Substitutions in an antibody Fv against a Thermoplasma protein

The target was the 72K mitochondrial outer membrane protein related protein from Thermoplasma, or possibly one domain of it: MEEFTKAIEIIPDDPDLYHNRGMAYYSMKKYEEAIKDLKKSISLDASQPDYHNVLGSVYEDMGLVDKAIQEFTAAIKIENDIPDYYYNRGNAYWKKGDVDKALEDYSKAADLDSTDQIFVYKKYEALMNLGRLNEALATIEKAIKIVPANYNYLLMKADVLIRMGRKEEASEVIEEVEKLDPGNQEAERLRKMIMQGDPVR

The starting Fv, with each chain numbered sequentially, was: VH: EVQLVESGGGLVQPGGSLRLSCAASGFSLSSYDMHWVRQAPGKGLEWVAYINSKGNRKYYADSVKGRFTISADTSKNTAYLQMNSLRAEDTAVYYCARGEGKGPGSYFDYWGQGTLVTVSS VL: DIQMTQSPSSLSASVGDRVTITCRASQSIYSFLAWYQQKPGKAPKLLIYSASSLQSGVPSRFSGSRSGTDFTLTISSLQPEDFATYYCQQYLDVPLTFGQGTKVEIK

A model of the two together, with the target as the first chain:
């Protein structure tokens, strides 16, 4: 903290110094001080997308979801191919209850980095929440093609197939899990759910 | 043989800075994502930071955002944790750990032995 | 954030006992869960990944299981070298989070 303040006294027009001090205030949960410094960094250089992204994160932690969305959108306008900006805006939309817009942003994040399991999971969960089960299945099938040995993805595929009532296909996926991990207890649980007709969970 | 060796810990006053190093051998940092995990004396484990193998994606725990910076130098096969504005709550053994998953959602198959950071006035 | 609630916080057992440690996730995490063993003064060591998959070199007396959001680490026959603290860790989403630990003491 003190080192950033001393550096600002020497170079008072360097936007990175205010950005760094703003992040330090943010980590201390001193939100008002963080916002002041983060806004100063943007006023000195409005072309840095991460300045907006960090300010958006501060607003989200304060519960100011609409302001967070505005800042994440500003970051995306500057640099539209950073998956983390879409992931962050998606989370803000999710918190607001706008699952359709969250899905749109999670889908963009997953398109920008198709190997990241967090983006795959978030897109899948948004689709499942909306009841768009065919699209949830397609999402997880694409992830399985990229990482075939990830039996967590196979379990997610079995879950959506069970929810769709496609029990024989779910049984085939469960067999693949059992080949990769013999004696898997989640595979056994899913088999019981198929025989009982219960939803996954 | 995979090894991770942390260094750079020590005693520092509140508001001070330290840089931790994690020297990797037996694998290339260009092929694996790296994490820092800390453990306060007598306490549990807390995830701290993540960097992907390309160095262009980074995540931080809320408790350290804005104060800590993770980085890597693949030519030295070494990861770093720059810790600024240190507080008493940052007192911990700091481990570097190799991620086995794709992206920041990862379990840790190899750990260093840790380096102690003590923040005390 | 995904919270991991681990129980018990400690237990005492004799050599040869069956020991069970439980973690509960605050939401579904599928099988994105790992278990670690940590001995005093040492780094954690990976035991189990994907809830039930045994890491190479880990003795077969260790096993993991999942039922919904409840996860279990079992030591089928406790050995003297198994006294340690055990942690679960979810890796579905950031921030990555651990259970608070279970200390296993040998009588």
């Amino acid at each position: 903290m003190e080192e950033f303040t001393k550096a600002i006294e020497i170079i008072p027009d360097d936007p990175d110094l205010y950005h760094n001090r703003g992040m330090a205030y943010y980590s201390m949960k001193k939100y008002e001080e963080a916002i002041k410094d983060l806004k100063k960094s943007i006023s000195l250089d409005a072309s840095q997308p991460d300045y907006h992204n960090v300010l958006g994160s501060v607003y989200e932690d304060m519960g100011l979801v609409d302001k967070a969305i505005q800042e994440f959108t500003a970051a995306i306008k500057i640099e539209n191919d950073i998956p983390d900006y879409y992931y962050n805006r998606g989370n803000a939309y999710w918190k607001k209850g706008d699952v359709d817009k969250a899905l749109e942003d999670y889908s963009k994040a997953a398109d920008l980095d198709s190997t990241d399991q967090i983006f795959v999971y978030k897109k899948y969960e948004a689709l499942m929440n909306l009841g768009r089960l065919n699209e949830a299945l397609a999402t997880i099938e694409k992830a399985i093609k990229i990482v075939p040995a990830n039996y967590n993805y196979l379990l997610m595929k079995a879950d959506v197939l069970i929810r769709m009532g496609r029990k024989e296909e779910a049984s085939e996926v469960i067999e693949e899990v059992e080949k990769l991990d013999p004696g898997n207890q989640e595979a056994e649980r899913l088999r019981k759910m198929i025989m009982q007709g219960d939803p996954v969970r | 043989e995979v090894q991770l060796v942390e260094s750079g810990g020590g005693l520092v006053q509140p508001g001070g800075s330290l840089r931790l190093s994690c020297a990797a051998s037996g694998f290339s940092l260009s092929s694996y994502d790296m994490h820092w995990v800390r453990q306060a004396p007598g306490k549990g484990l807390e995830w701290v930071a993540y960097i992907n193998s390309k160095g262009n994606r980074k995540y931080y725990a809320d408790s350290v955002k804005g104060r800590f910076t993770i980085s890597a130098d693949t030519s030295k096969n070494t990861a770093y944790l720059q810790m600024n504005s240190l507080r008493a709550e940052d007192t911990a053994v700091y481990y570097c750990a190799r991620g086995e998953g794709k992206g920041p959602g990862s379990y840790f198959d190899y750990w260093g032995q840790g380096t102690l950071v003590t923040v005390s006035s | 954030d995904i919270q991991m609630t681990q129980s018990p916080s400690s237990l005492s057992a004799s050599v040869g006992d069956r020991v069970t440690i439980t973690c509960r996730a605050s939401q579904s995490i599928y099988s994105f869960l790992a278990w670690y063993q940590q001995k005093p003064g040492k780094a954690p060591k990976l035991l189990i990944y994907s809830a039930s998959s045994l890491q190479s070199g880990v003795p077969s007396r260790f096993s993991g299981s999942r039922s919904g959001t409840d996860f279990t680490l079992t030591i089928s026959s406790l050995q003297p070298e198994d006294f340690a603290t055990y942690y679960c860790q979810q890796y579905l989403d950031v921030p990555l989070t651990f259970g608070q630990g279970t200390k296993v003491e040998i009588k």

The site spanned several target helices and their connecting loops. Heavy-chain Arg57 formed salt bridges with target Asp84, Asp113 and Asp116, while the light-chain loops met target Gln117, Tyr121, Tyr151, Asn152 and Met156. All structures and binding outcomes here were computed from models of the complex, not measured.

The first round combined light-chain S31H and S52T, and predicted affinity was higher than at the start. Ser31 had made a backbone hydrogen bond to target Asn152, whereas His31 packed against target Glu186. Ser52 had hydrogen-bonded to target Asp181 and Asn184, whereas Thr52 bonded to the Glu186 backbone. The whole pose shifted, and neither substitution could be credited alone. The pair became the current lead.

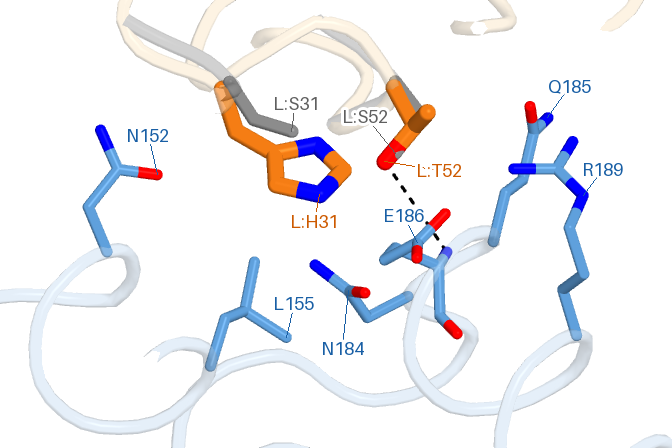
Light-chain S31H and S52T near target Asn152, Asn184 and Glu186, with the old binder laid onto the new pose; old side chains are gray, new ones orange and target residues blue. Here and below, any dashes link polar atoms that lie close in one sampled model; the text goes by what most predictions agree on, which may be fewer bonds.

In the variant with heavy-chain N56T and light-chain F32W, predicted recognition of the target was better. Heavy-chain position 56 made no steady contact before or after. Light-chain Phe32 had packed against target Gln117, Tyr121 and Asn152. Trp32 kept these contacts, reached Tyr153 and Met156, and hydrogen-bonded to Gln117. An indole offers both more surface and a hydrogen-bond donor, making it the likelier contributor, although it was not tested alone. Both substitutions were kept.

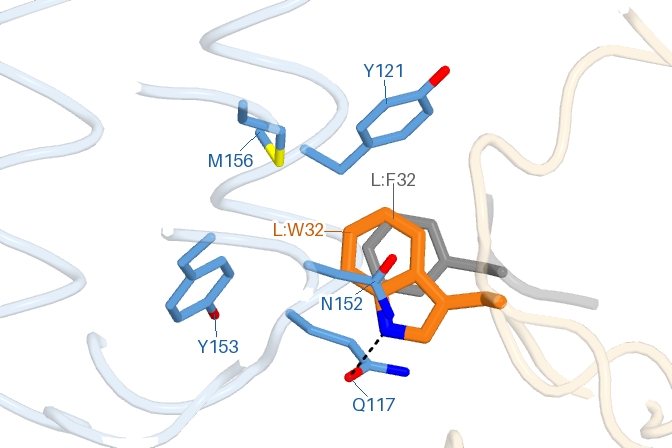
Light-chain F32W among target Gln117, Tyr121, Asn152, Tyr153 and Met156.

With light-chain L92K, modelled engagement of the target waned sharply. Leu92 had rested against target Ile118 and Tyr121, and the lysine variant could not be placed confidently. A charged group was probably costly to bury against this nonpolar patch. Leucine stayed.

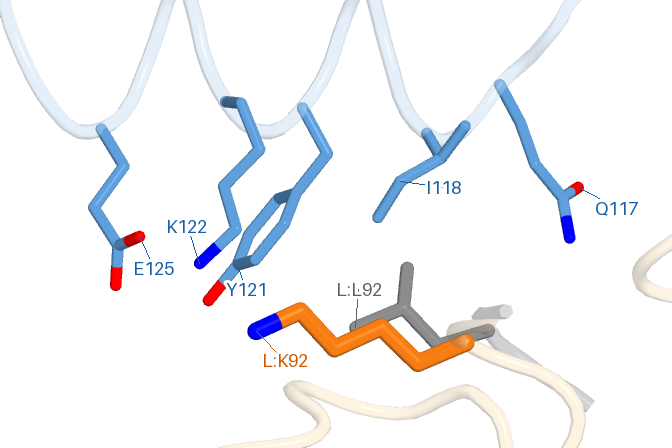
Light-chain L92K near target Ile118 and Tyr121, with the variant laid onto the earlier pose.

After light-chain L92I, the Fv was predicted to hold the target more loosely than the current lead did. Isoleucine touched the same target residues, Ile118 and Tyr121, so the contacts did not explain the loss. Branching closer to the backbone may have fitted less well, and the substitution was dropped.

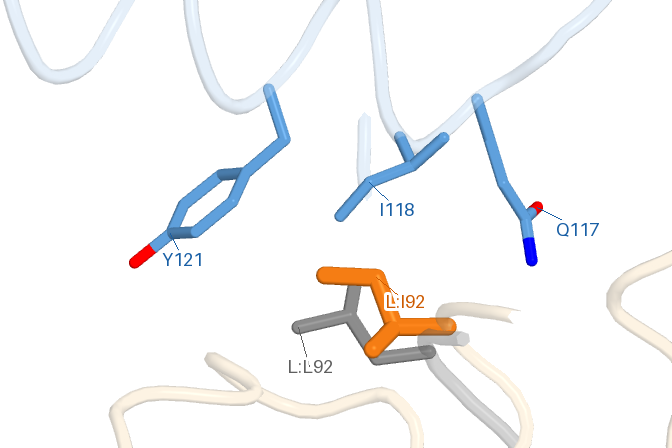
Light-chain L92I beside target Gln117, Ile118 and Tyr121.

For light-chain Y49L, the prediction was that binding improved. This framework position packed against target Tyr151 with either side chain. Elsewhere, light-chain Thr52 gained a hydrogen bond to target Asn184, and heavy-chain Gly105 lost its backbone bond to target Gln117. The smaller leucine may have let the adjacent loop settle, but the contacts gave no clear reason. Y49L joined the current lead.

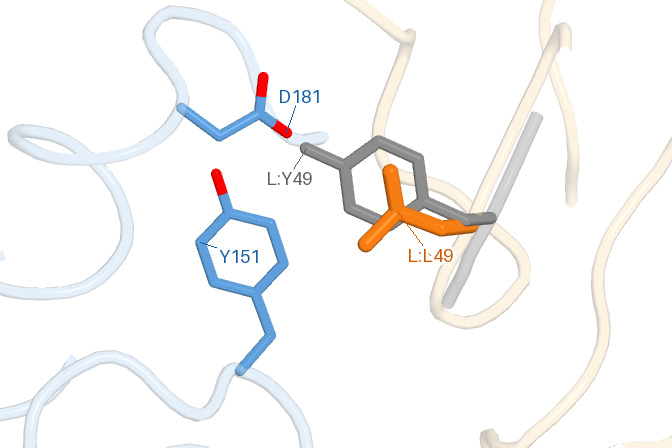
Light-chain Y49L near target Tyr151 and Asp181.

The next round paired heavy-chain G105E with light-chain W32Y, and predicted affinity was far lower. No reliable pose emerged. Gly105 had only grazed target Gln117, so glutamate added bulk and negative charge near target Asp116. Tyrosine, meanwhile, replaced the indole that reached from target Gln117 to Met156. Either could have been responsible, and neither was kept.

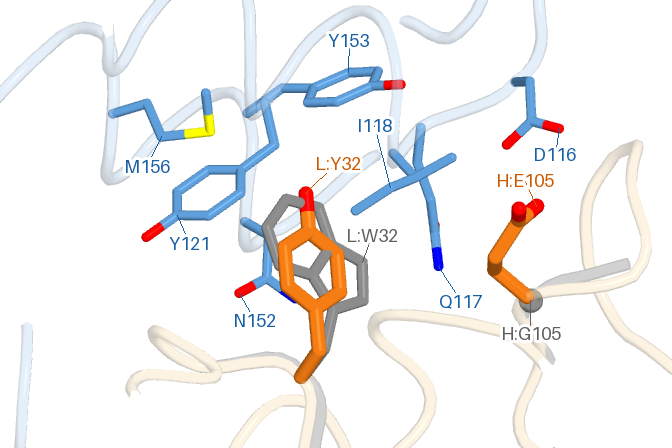
Light-chain W32Y and heavy-chain G105E near target Asp116, Gln117, Tyr121 and Met156, with the variant laid onto the earlier pose.

In the heavy-chain G105K variant, modelled recognition was poorer. Unlike glycine, lysine formed a salt bridge with target Asp116 and packed against Gln117. However, hydrogen bonds from heavy-chain Tyr59 to target Asp84 and from light-chain Thr52 to target Asn184 disappeared, even as light-chain Ser28 gained contacts. Accommodating a long side chain may have cost more than the charge pair returned. Glycine remained.

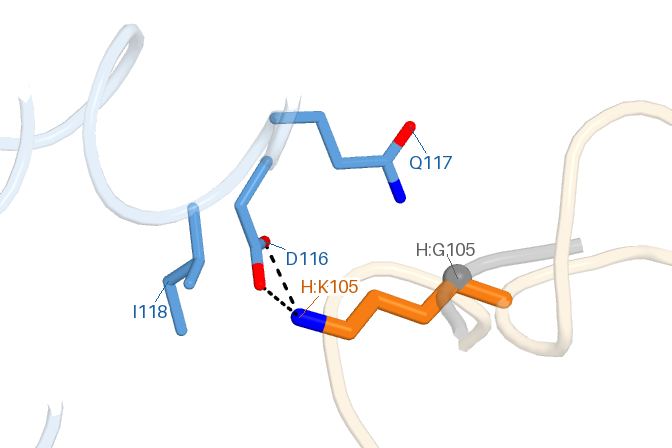
Heavy-chain G105K beside target Asp116, Gln117 and Ile118.

With light-chain Y30N and S53L together, predicted engagement fell steeply, and the complex could not be modelled with confidence. Tyr30 had packed against target Tyr121, Asn152, Leu155 and Met156, hydrogen-bonding to Asp159 and the nearby backbone. Ser53 had touched target Tyr151 and bonded to Asp181. Asparagine lacks the broad ring and leucine lacks the hydroxyl, so both were plausible causes. The pair was discarded.

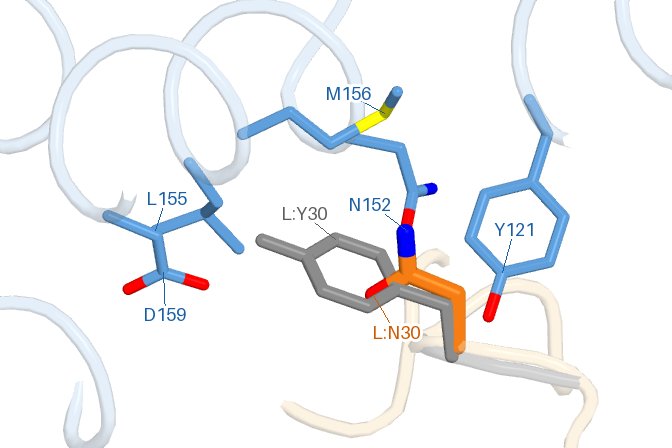
Light-chain Y30N near target Tyr121, Leu155, Met156 and Asp159, with the variant laid onto the earlier pose.

After heavy-chain K102Q, the Fv was expected to grip the target more tightly than the current lead did. Lys102 had merely packed against target Thr115. Gln102 packed against target Gln117 and Val147, hydrogen-bonded to Asn150, and bonded through its backbone to Gln117. Heavy-chain Gly105 also recovered its bond to Gln117. A neutral amide, able to donate and accept hydrogen bonds, apparently let the loop sit closer. K102Q was carried forward.

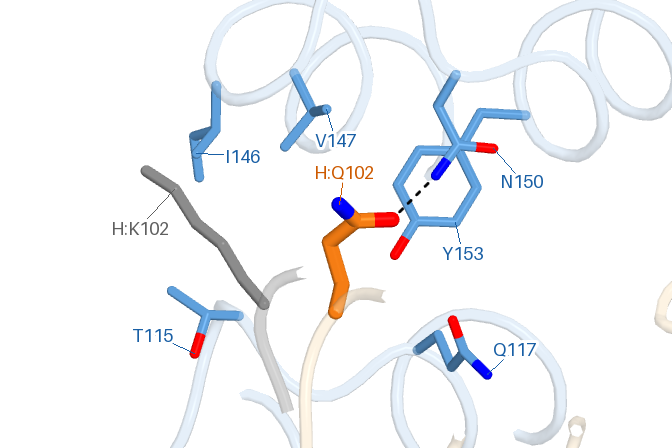
Heavy-chain K102Q among target Thr115, Gln117, Val147 and Asn150.

For light-chain Y30M with H31S, computed binding deteriorated. Met30 still touched target Tyr121 and Met156, but lost the tyrosine's hydrogen bonds and its packing against Leu155. Ser31 kept the backbone bond to target Asn152 but gave up the histidine's contacts with Leu155 and Glu186. Both substitutions thinned the interface around Leu155, a likely reason for the decline, and neither was adopted.

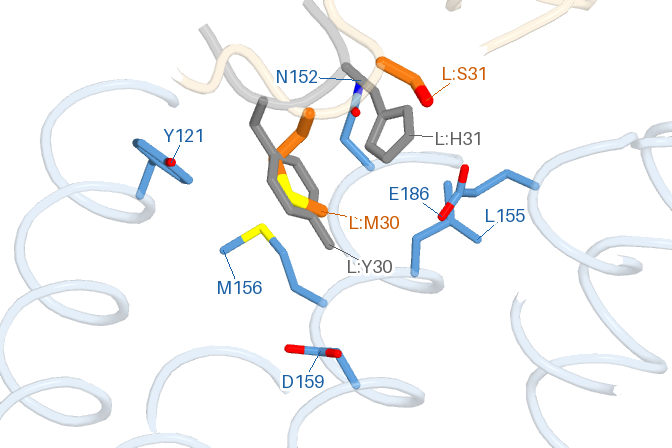
Light-chain Y30M and H31S near target Tyr121, Leu155, Met156 and Glu186.

Light-chain S53Y gave a much lower predicted affinity than the current lead. Tyrosine retained serine's contact with target Tyr151 and added one with Asp181. Yet light-chain Ser50 lost its packing against Tyr151, and backbone bonds from light-chain His31 to target Asn152 and heavy-chain Gln102 to target Gln117 were broken. The large ring may have wedged the surfaces apart. Serine was retained.

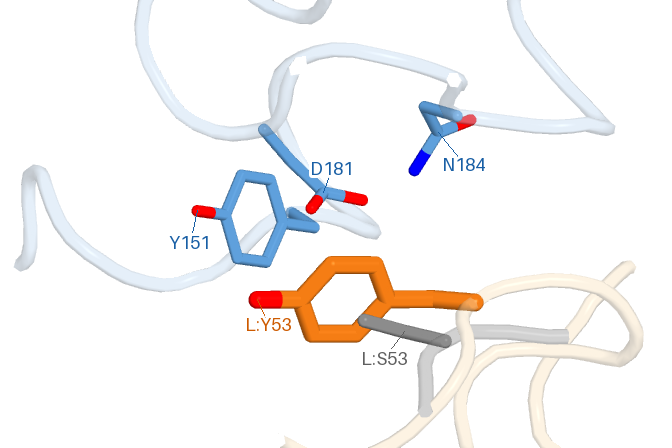
Light-chain S53Y beside target Tyr151, Asp181 and Asn184.

In the light-chain Y91K variant, modelled recognition was much poorer, with no dependable pose. Tyr91 had bonded to target Gln117 through its backbone, which lysine could in principle also do, so that contact did not explain the result. A positive charge may have been poorly tolerated where the antibody loops meet. The current lead stood.

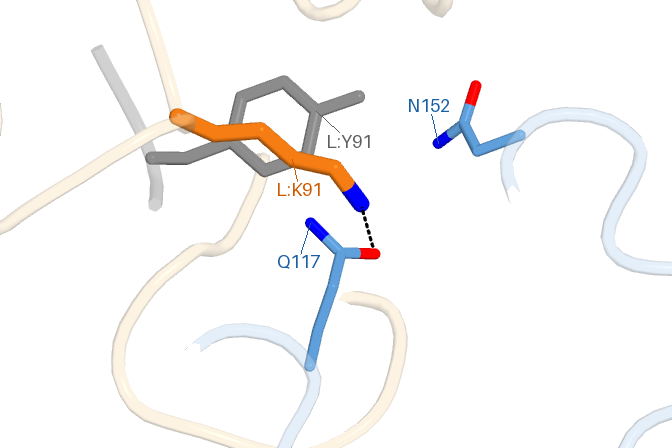
Light-chain Y91K near target Gln117 and Asn152, with the variant laid onto the earlier pose.

Predicted engagement weakened greatly with light-chain H31N. Asparagine kept the histidine's contacts with target Asn152 and Leu155, but touched Tyr151 instead of Glu186. The pose shifted, and light-chain Tyr30 and heavy-chain Gln102 each lost a hydrogen bond, although heavy-chain Arg57 and Tyr59 gained contacts. The imidazole's reach toward Glu186 may have helped orient the Fv, and histidine stayed.

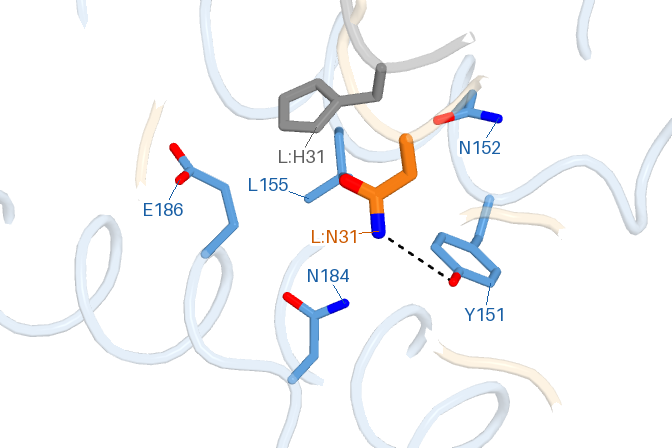
Light-chain H31N among target Tyr151, Asn152, Leu155 and Glu186.

After light-chain Y30L and H31L, the modelled hold on the target was looser than that of the current lead. Leu31 reproduced the histidine's contacts with target Asn152, Leu155 and Glu186. Leu30, however, touched only target Met156, losing the rest of the tyrosine's packing and its hydrogen bonds. This pointed to position 30 without isolating it. Both substitutions were set aside.

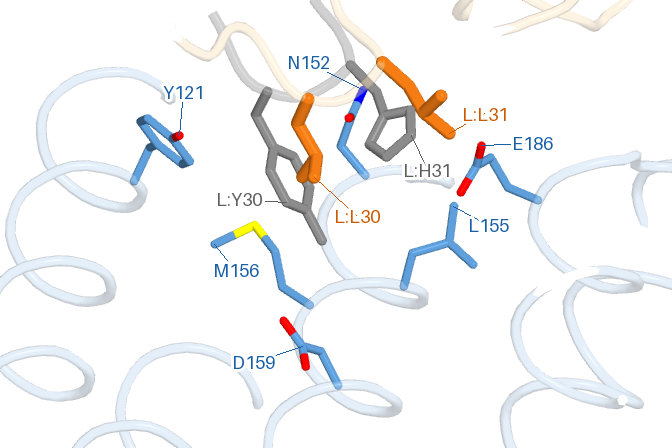
Light-chain Y30L and H31L near target Asn152, Leu155, Met156 and Glu186.

For light-chain W32R, predicted binding deteriorated severely, and no convincing complex was obtained. Trp32 had hydrogen-bonded to target Gln117 while packing against it and against Tyr121, Asn152, Tyr153 and Met156. Arginine can also donate hydrogen bonds, but its flexible, charged side chain was probably a poor filler for this uncharged pocket. Tryptophan remained.

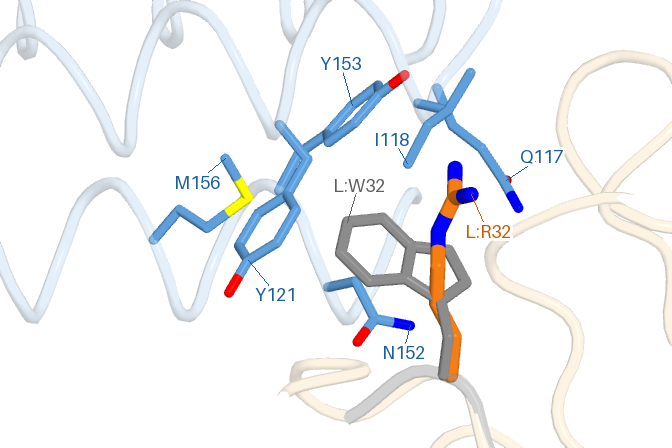
Light-chain W32R among target Gln117, Tyr121, Tyr153 and Met156, with the variant laid onto the earlier pose.

Light-chain Y30F with Y91S gave a predicted affinity similar to that of the current lead. Phe30 lost the tyrosine's hydrogen bonds but kept its packing against target Tyr121, Leu155 and Met156, and added Asn152. Ser91 preserved the backbone bond to target Gln117. Unless the two effects offset each other, the ring mattered more than the hydroxyl at position 30, and position 91 did not need a ring. The current lead was unchanged.

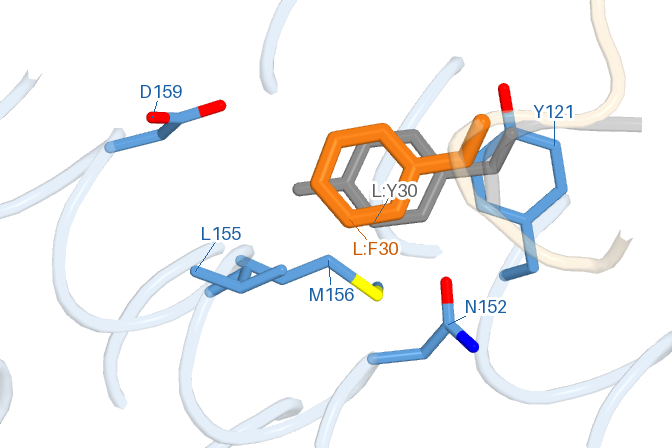
Light-chain Y30F beside target Tyr121, Asn152, Leu155, Met156 and Asp159.

The best design overall was the one reached with K102Q. It carried heavy-chain N56T and K102Q and light-chain S31H, F32W, Y49L and S52T, had a confidently modelled interface, and was predicted to bind far better than the starting Fv.

Its sequence was: VH: EVQLVESGGGLVQPGGSLRLSCAASGFSLSSYDMHWVRQAPGKGLEWVAYINSKGTRKYYADSVKGRFTISADTSKNTAYLQMNSLRAEDTAVYYCARGEGQGPGSYFDYWGQGTLVTVSS VL: DIQMTQSPSSLSASVGDRVTITCRASQSIYHWLAWYQQKPGKAPKLLILSATSLQSGVPSRFSGSRSGTDFTLTISSLQPEDFATYYCQQYLDVPLTFGQGTKVEIK

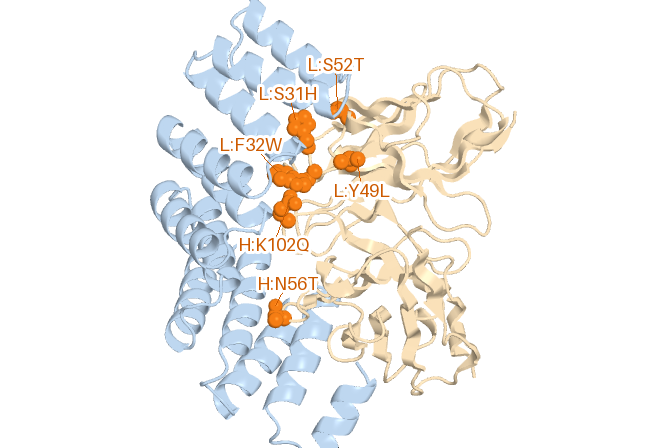
The whole final complex, with the target pale blue, the binder pale orange and side chains that differ from the start shown as orange spheres.

Taken together, the predictions favored an interface centered on light-chain positions 30 to 32: an aromatic ring at 30 against target Tyr121, Leu155 and Met156, histidine at 31 toward target Glu186, and tryptophan at 32 between target Gln117 and Tyr153. They also favored leucine at light-chain 92 against target Ile118 and Tyr121, and leucine at 49 with a small serine at 53 beside target Tyr151. In the heavy chain, they favored glutamine at 102 and glycine at 105, both making backbone bonds to target Gln117. Heavy-chain Arg57 continued to pair with target Asp113 and Asp116, though it was never varied.

The models argued against positive charge at light-chain 32, 91 and 92, isoleucine at 92, asparagine at 31, bulk at 53 and long charged side chains at heavy-chain 105. With less certainty, they also disfavored removing the ring at light-chain 30. A new local contact was not enough to raise predicted affinity when it unsettled the contacts around it.